Mutating a nanobody against an ArnR1-like protein

The target is an ArnR1-like winged helix-turn-helix domain-containing protein: MLQLKEKLHLILKCISTDSMAKLKDMDRTLPLIEHLLFHGFIKELQDEYQEKKYEITDKGIKMLKNIEK

The starting nanobody, numbered sequentially: QVQLQESGGGLVQPGGSLRLSCAASGTISSFGIYGWYRQAPGKERELVASIINGISSAYAESVEGRFTISRDNVKNTLYLQMNSLKPEDTAMYYCRDVLYMSWGQGTQVTVSS

Co-folded model of the target and the binder:
Amino acid sequence: MLQLKEKLHLILKCISTDSMAKLKDMDRTLPLIEHLLFHGFIKELQDEYQEKKYEITDKGIKMLKNIEK
Amino acid sequence: QVQLQESGGGLVQPGGSLRLSCAASGTISSFGIYGWYRQAPGKERELVASIINGISSAYAESVEGRFTISRDNVKNTLYLQMNSLKPEDTAMYYCRDVLYMSWGQGTQVTVSS
Repeated sequence: MLQLKEKLHLILKCISTDSMAKLKDMDRTLPLIEHLLFHGFIKELQDEYQEKKYEITDKGIKMLKNIEK
Repeated sequence: QVQLQESGGGLVQPGGSLRLSCAASGTISSFGIYGWYRQAPGKERELVASIINGISSAYAESVEGRFTISRDNVKNTLYLQMNSLKPEDTAMYYCRDVLYMSWGQGTQVTVSS
């Protein structure tokens, strides 16, 4: 069973490298995105192209480095 | 499947405190991300507290400083300590494991004189 830290690392890495296709199961992904936004680890980009995109924040980057060590 | 059951709600005066519990049966979530939501009459369900186990806790602005989310990994139980309760905190409270799509029955919190 993967540890929580390893799964968070994968998800945040996928967001930071714009590799969201690796996060399949959208029904389970939406609640996770909600909570990552709530913690301030990612932010939703408001762009004029009407596409929902997310970006890792400085707080998210710091948490990612802590997980890696 | 995990079954979630909320408890600990009740009627309390403004300024009072309650501790909600959320017991889980079955398989523990591999993500370890949990939340408390609430729904007042005529309003949408809102996320008020979230914990990423061993990493981070976060709160809605309306409850920050008054509510504390925690988890007992041995008992597999999620808690919400609610202090300095206000009438606007009156709602049905629900817990959720982020990976599970079902909701429990909820526990009613009523803050009134």

All structures and binding effects here, however plausible, are computed rather than measured.

Q: Round 1 makes I52A+S56D+V98E in the starting template. The binder's I52 and S56 (CDR2) touch target H39 and F41, while its V98 (CDR3) rests on the target's helical P31, L32 and H35. Claim: predicted binding stays about equal. True or false?

A: False; it is far worse, and no reliable pose emerges. Burying acids against largely nonpolar surface may be costly. Only an improvement replaces the template, so it stands.

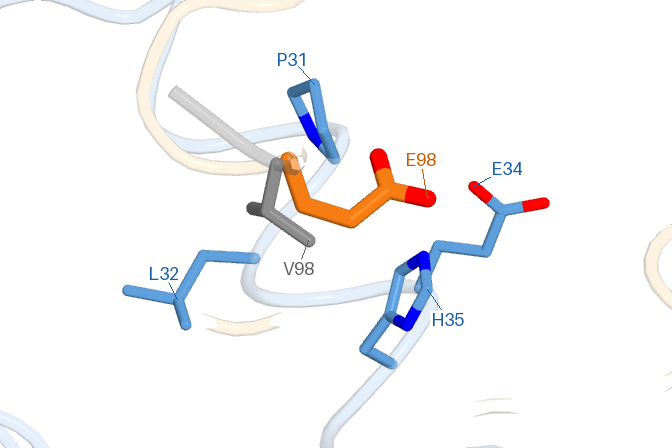
V98E overlaid on the template's pose, with the old side chain gray, the new orange, and target P31, L32, E34 and H35 blue. These views use one predicted model apiece and draw its polar contacts as dashes; the text follows the consensus of the predictions, so the two can differ.

Q: Round 2 tries S50Y+V98M. The binder's S50 (CDR2) hydrogen-bonds to target H35 and H39, and V98 meets the same helix. True or false: predicted binding weakens.

A: True, greatly, and the pose is uncertain. Both replacements may be too large for these close-fitting sites.

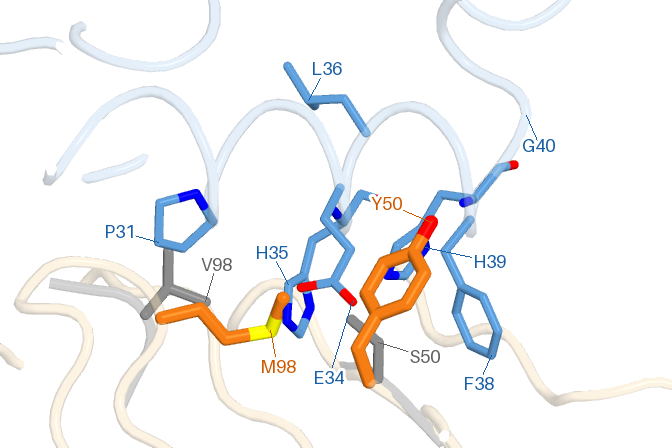
S50Y+V98M on the template's pose, near target P31, H35, F38 and H39.

Q: Round 3 makes I52R+M101P, where I52 touches target H39 and F41, and M101 (CDR3) touches target D27. Do we lose predicted affinity?

A: Yes, it falls sharply. R52 trades target H39 for M63, P101 meets target R28, and framework Y37 loses its hydrogen bond to target E34. A charge probably suits position 52's nonpolar surroundings poorly, though proline could also distort CDR3.

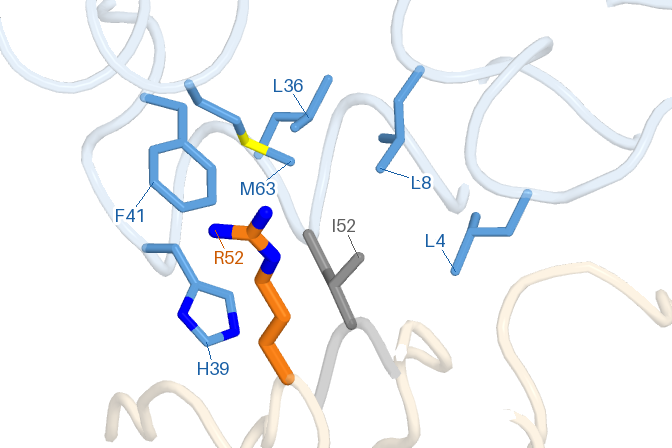
I52R with target H39, F41 and M63.

Q: Round 4 tries I33L+M101Q. I33 (CDR1) lies against target H35, and M101 against target D27. Claim: variant and template are predicted to bind about equally. True or false?

A: False; the variant is predicted to bind better and becomes the template. L33 keeps target H35 and adds L4, which binder L99 also reaches, while Q101 meets target R28. Binder F31 leaves target K7 and I11. Leucine's shape may bridge the site better, but neither mutation is tested alone.

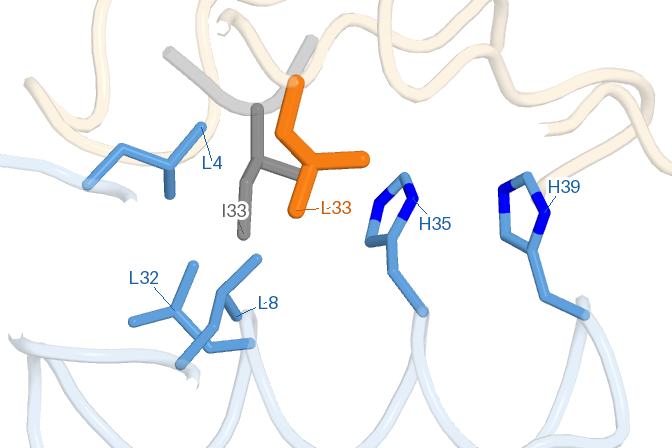
I33L with target L4, L8, L32 and H35.

Q: Round 5 makes F31D+A58Y. F31 (CDR1) now touches target L4, K5 and L8, and A58 (CDR2) touches target F38 and H39. True or false: modelled binding weakens.

A: True, by a wide margin, with no dependable pose. Aspartate probably cannot replace a ring against leucines, and tyrosine may crowd its site.

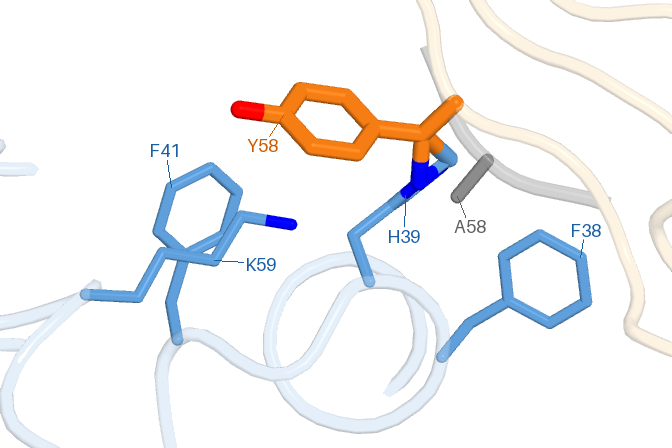
A58Y with target F38, H39, F41 and K59.

Q: Round 6 tries A58Q+Y100R, where A58 sits on target F38 and H39, and Y100 (CDR3) on target M1. Do we lose predicted affinity?

A: No, it is roughly kept, and the template stays. Q58 retains both partners, while R100 only grazes target R28. Position 58 apparently accepts a flexible side chain, and the target M1 contact seems dispensable.

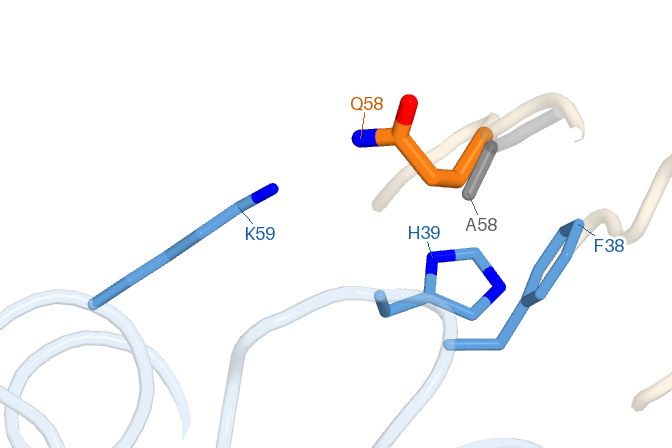
A58Q with target F38, H39 and K59.

Q: Round 7 makes S57H+A58W in CDR2. S57 brushes target H39, and A58 touches target F38 and H39. Claim: computed binding is about unchanged. True or false?

A: False; it is far worse. W58 hydrogen-bonds to the backbone of target F38, but binder S50 and A60 lose that residue. H57 remains peripheral, so the bulky indole may be wedging the surfaces apart.

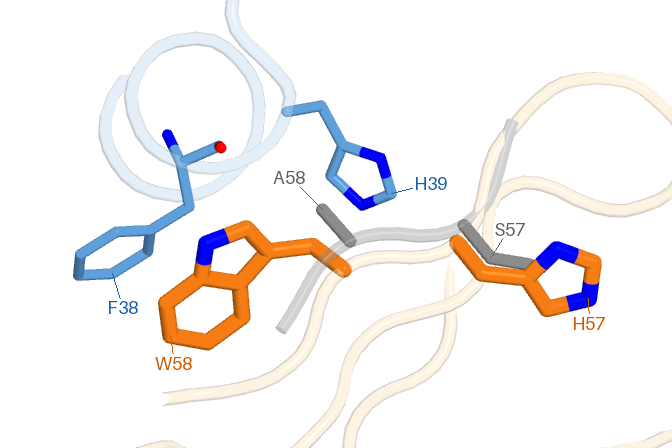
S57H+A58W with target F38 and H39.

Q: Round 8 tries F31W+I52M+Y100S. F31 contacts target L4, K5 and L8; I52 contacts target H39, F41 and M63; Y100 contacts target M1. True or false: predicted binding weakens.

A: False; it barely shifts, and the template stays. W31 leaves target L4 and reaches M63 and I67, M52 adds target L8, and S100 has no lasting partner. The nonpolar swaps seem tolerated, although gains and losses could cancel.

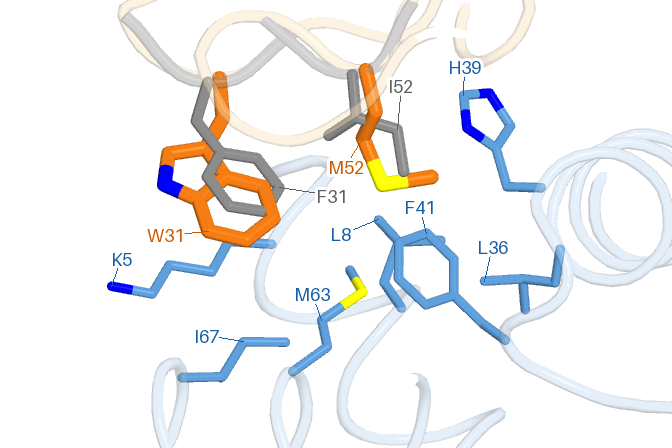
F31W+I52M with target K5, L8, H39, F41, M63 and I67.

Q: Round 9 makes F31M+G32A+S57T. F31 lies on target L4, K5 and L8, while G32 (CDR1) skims target L4 and S57 skims target H39. Do we lose predicted affinity?

A: No, we gain it, and all three mutations join the template. M31 touches just target K5, and A32 and T57 remain marginal. The contacts do not explain the gain; alanine might steady CDR1, being less flexible than glycine.

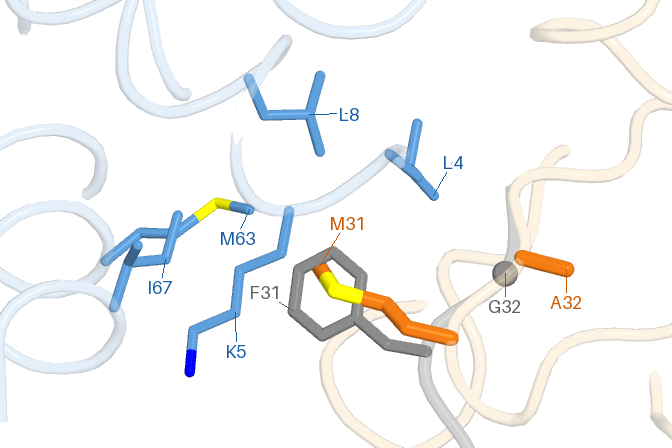
F31M+G32A with target L4, K5 and L8.

Q: Round 10 tries I52Y+V98Y+Q101W. I52 touches target H39 and F41, V98 touches target P31, L32 and H35, and Q101 hydrogen-bonds to target D27's backbone. Claim: predicted binding matches the template's. True or false?

A: False; it is much weaker. Y52 shifts to target L8 and M63, Y98 keeps only target L32, and W101 meets target R28 and P31 without the hydrogen bond. The rings probably cannot fit where the smaller residues do.

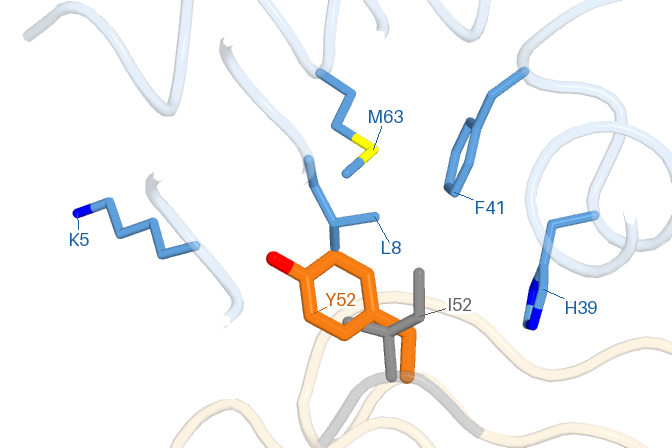
I52Y with target L8, H39, F41 and M63.

Q: Round 11 makes L33R+T57R. L33 bridges target L4 and H35, and T57 grazes target H39. True or false: the nanobody is expected to bind more weakly.

A: True, far more weakly in the model. R33 finds no stable partner, R57 stays marginal, and binder V98 loses target P31 and H35. A long, charged residue at 33 probably disrupts the nonpolar packing.

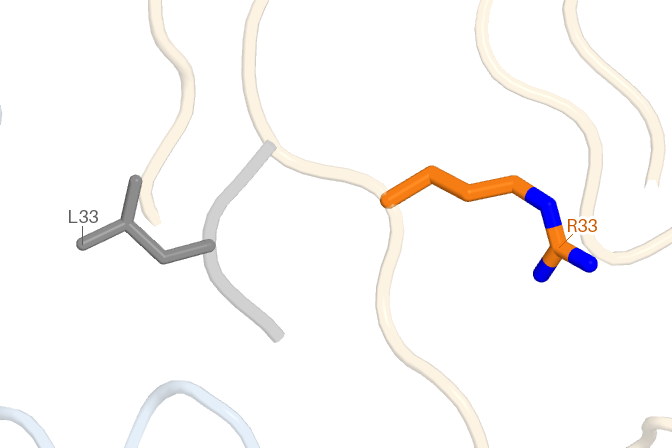
L33R with the old binder overlaid on the new pose, and no target residue near enough to draw.

Q: Round 12 tries L33T+Y34L+S50Q. L33 contacts target L4 and H35, Y34 (CDR1) brushes that histidine, and S50 hydrogen-bonds to target H35 and H39. Do we lose predicted affinity?

A: Yes, heavily, and the binder cannot be placed reliably. Threonine may be too short to replace leucine, and glutamine too long to reproduce serine's bonds.

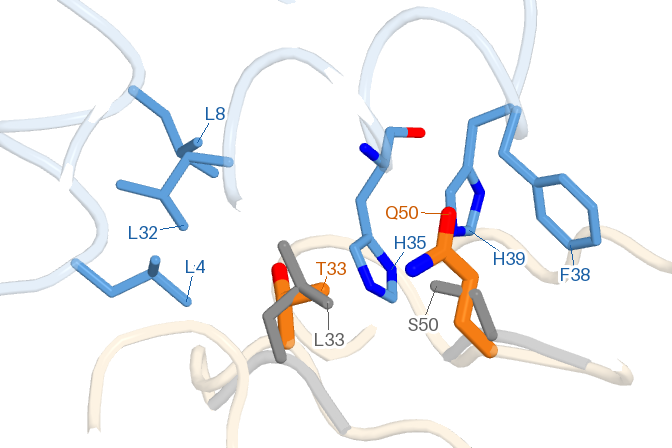
L33T+S50Q on the template's pose, near target L4, H35, F38 and H39.

Q: Round 13 makes L33E+S50T, changing the leucine against target L4 and H35 and the serine bonded to target H35 and H39. Claim: modelled binding stays about equal. True or false?

A: False; it is far worse, with no trustworthy pose. Burying glutamate is a likely cost, so threonine's own effect remains unknown.

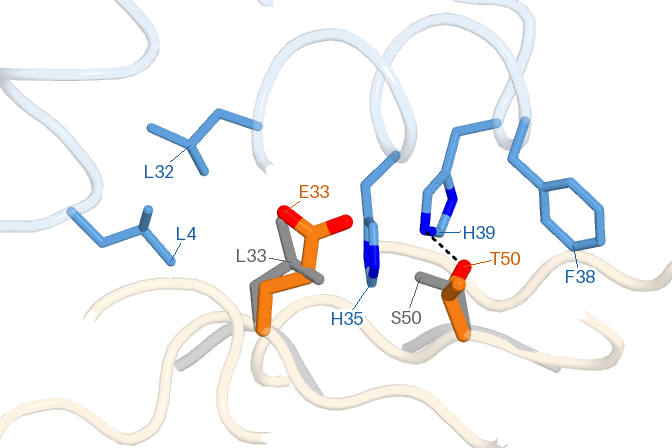
L33E+S50T with target L4, H35, F38 and H39.

Q: Round 14 tries L33W+Y59S+Y100W. L33 touches target L4 and H35, Y59 (CDR2) skims target F38, and Y100 touches target M1. True or false: predicted binding weakens.

A: True, greatly. W33 adds target L8, L32 and L36, but W100 has no steady partner and binder Q101 loses its bond to target D27. The contacts leave so large a drop unexplained; perhaps W33 strains the fit or Y59 supports the nanobody's fold.

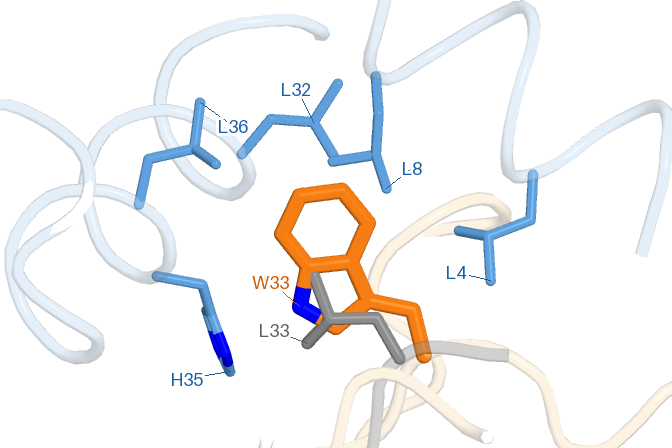
L33W with target L4, L8, L32, H35 and L36.

Q: Round 15 makes I52P+V98P, where I52 covers target H39 and F41, and V98 covers target P31, L32 and H35. Do we lose computed affinity?

A: Yes, it falls steeply, leaving the pose unresolved. Proline restricts the backbone and lacks an amide hydrogen, so it may deform either loop.

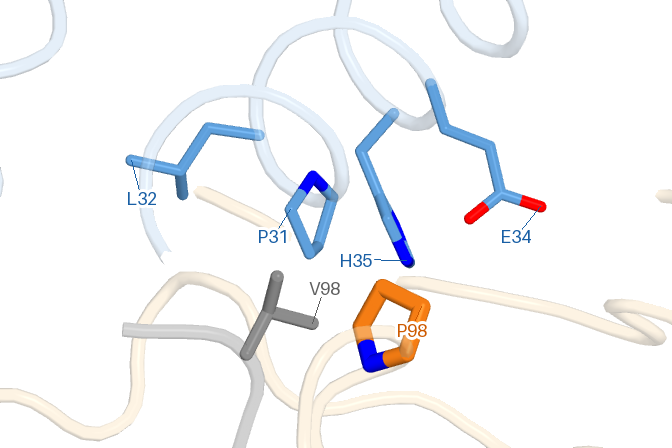
V98P on the template's pose, near target P31, L32, E34 and H35.

Q: Round 16 tries M31Y+R96W+V98F. M31 touches target K5, R96 (CDR3) grazes target P31, and V98 sits on target P31, L32 and H35. Claim: predicted binding is about the same. True or false?

A: False; it is far worse, and no convincing pose appears. Two new rings in CDR3 may overcrowd the target helix.

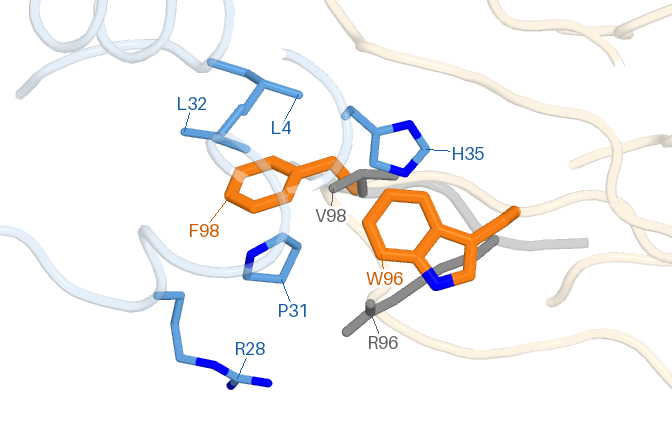
R96W+V98F with target R28, P31, L32 and H35.

Q: Round 17 makes M31D+T57D+L99F. M31 touches target K5, T57 brushes target H39, and L99 (CDR3) touches target L4 while its backbone hydrogen-bonds to target R28. True or false: predicted binding weakens.

A: True, it weakens. D31 meets target L4 instead of pairing with K5, and F99 spreads over target Q3, L4 and K7 without the backbone bond. That loss, or an acid beside leucine, may outweigh the added packing.

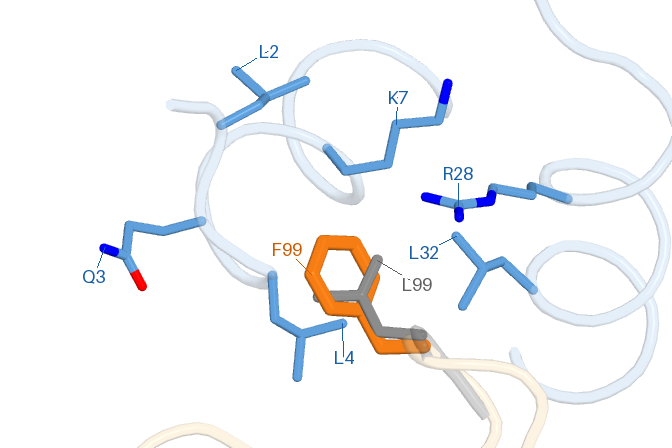
L99F with target Q3, L4, K7 and R28.

The best design is the round 9 template, carrying F31M+G32A+I33L+S57T+M101Q. It has a confidently modelled interface and is predicted to bind far better than the start: QVQLQESGGGLVQPGGSLRLSCAASGTISSMALYGWYRQAPGKERELVASIINGISTAYAESVEGRFTISRDNVKNTLYLQMNSLKPEDTAMYYCRDVLYQSWGQGTQVTVSS

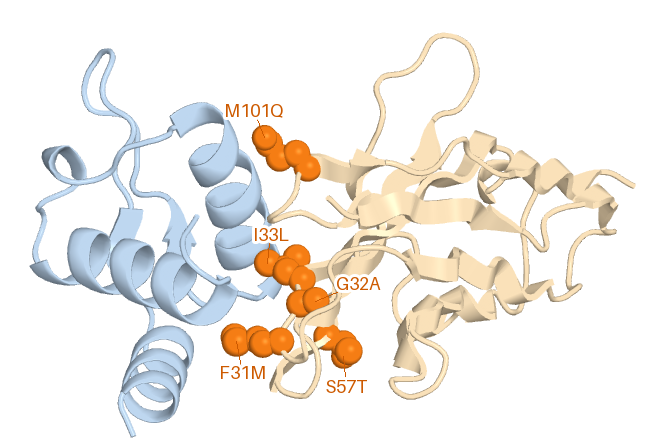
The final complex, with the target pale blue, the binder pale orange and the mutated side chains as orange spheres.

The predictions favor a binder that fits closely along the target helix from P31 to H39. Small polar S50 and S56, with framework Y37, hydrogen-bond to its histidines, while binder L47, A58 and A60 surround target F38. Modest nonpolar side chains complete the core: leucine at binder position 33, isoleucine or perhaps methionine at 52, and valine at 98. In CDR3, L99 and Q101 add hydrogen bonds to target R28 and D27, respectively. Binder position 31 accepts several nonpolar residues, 58 accepts glutamine, and 100 seems permissive.

The predictions disfavor charges at binder positions 33, 52 and 98, aspartate at 31, proline in the contacting loops, and aromatic rings at 33, 50, 52, 58 and 98. Because every round combines mutations, each of these preferences remains an inference.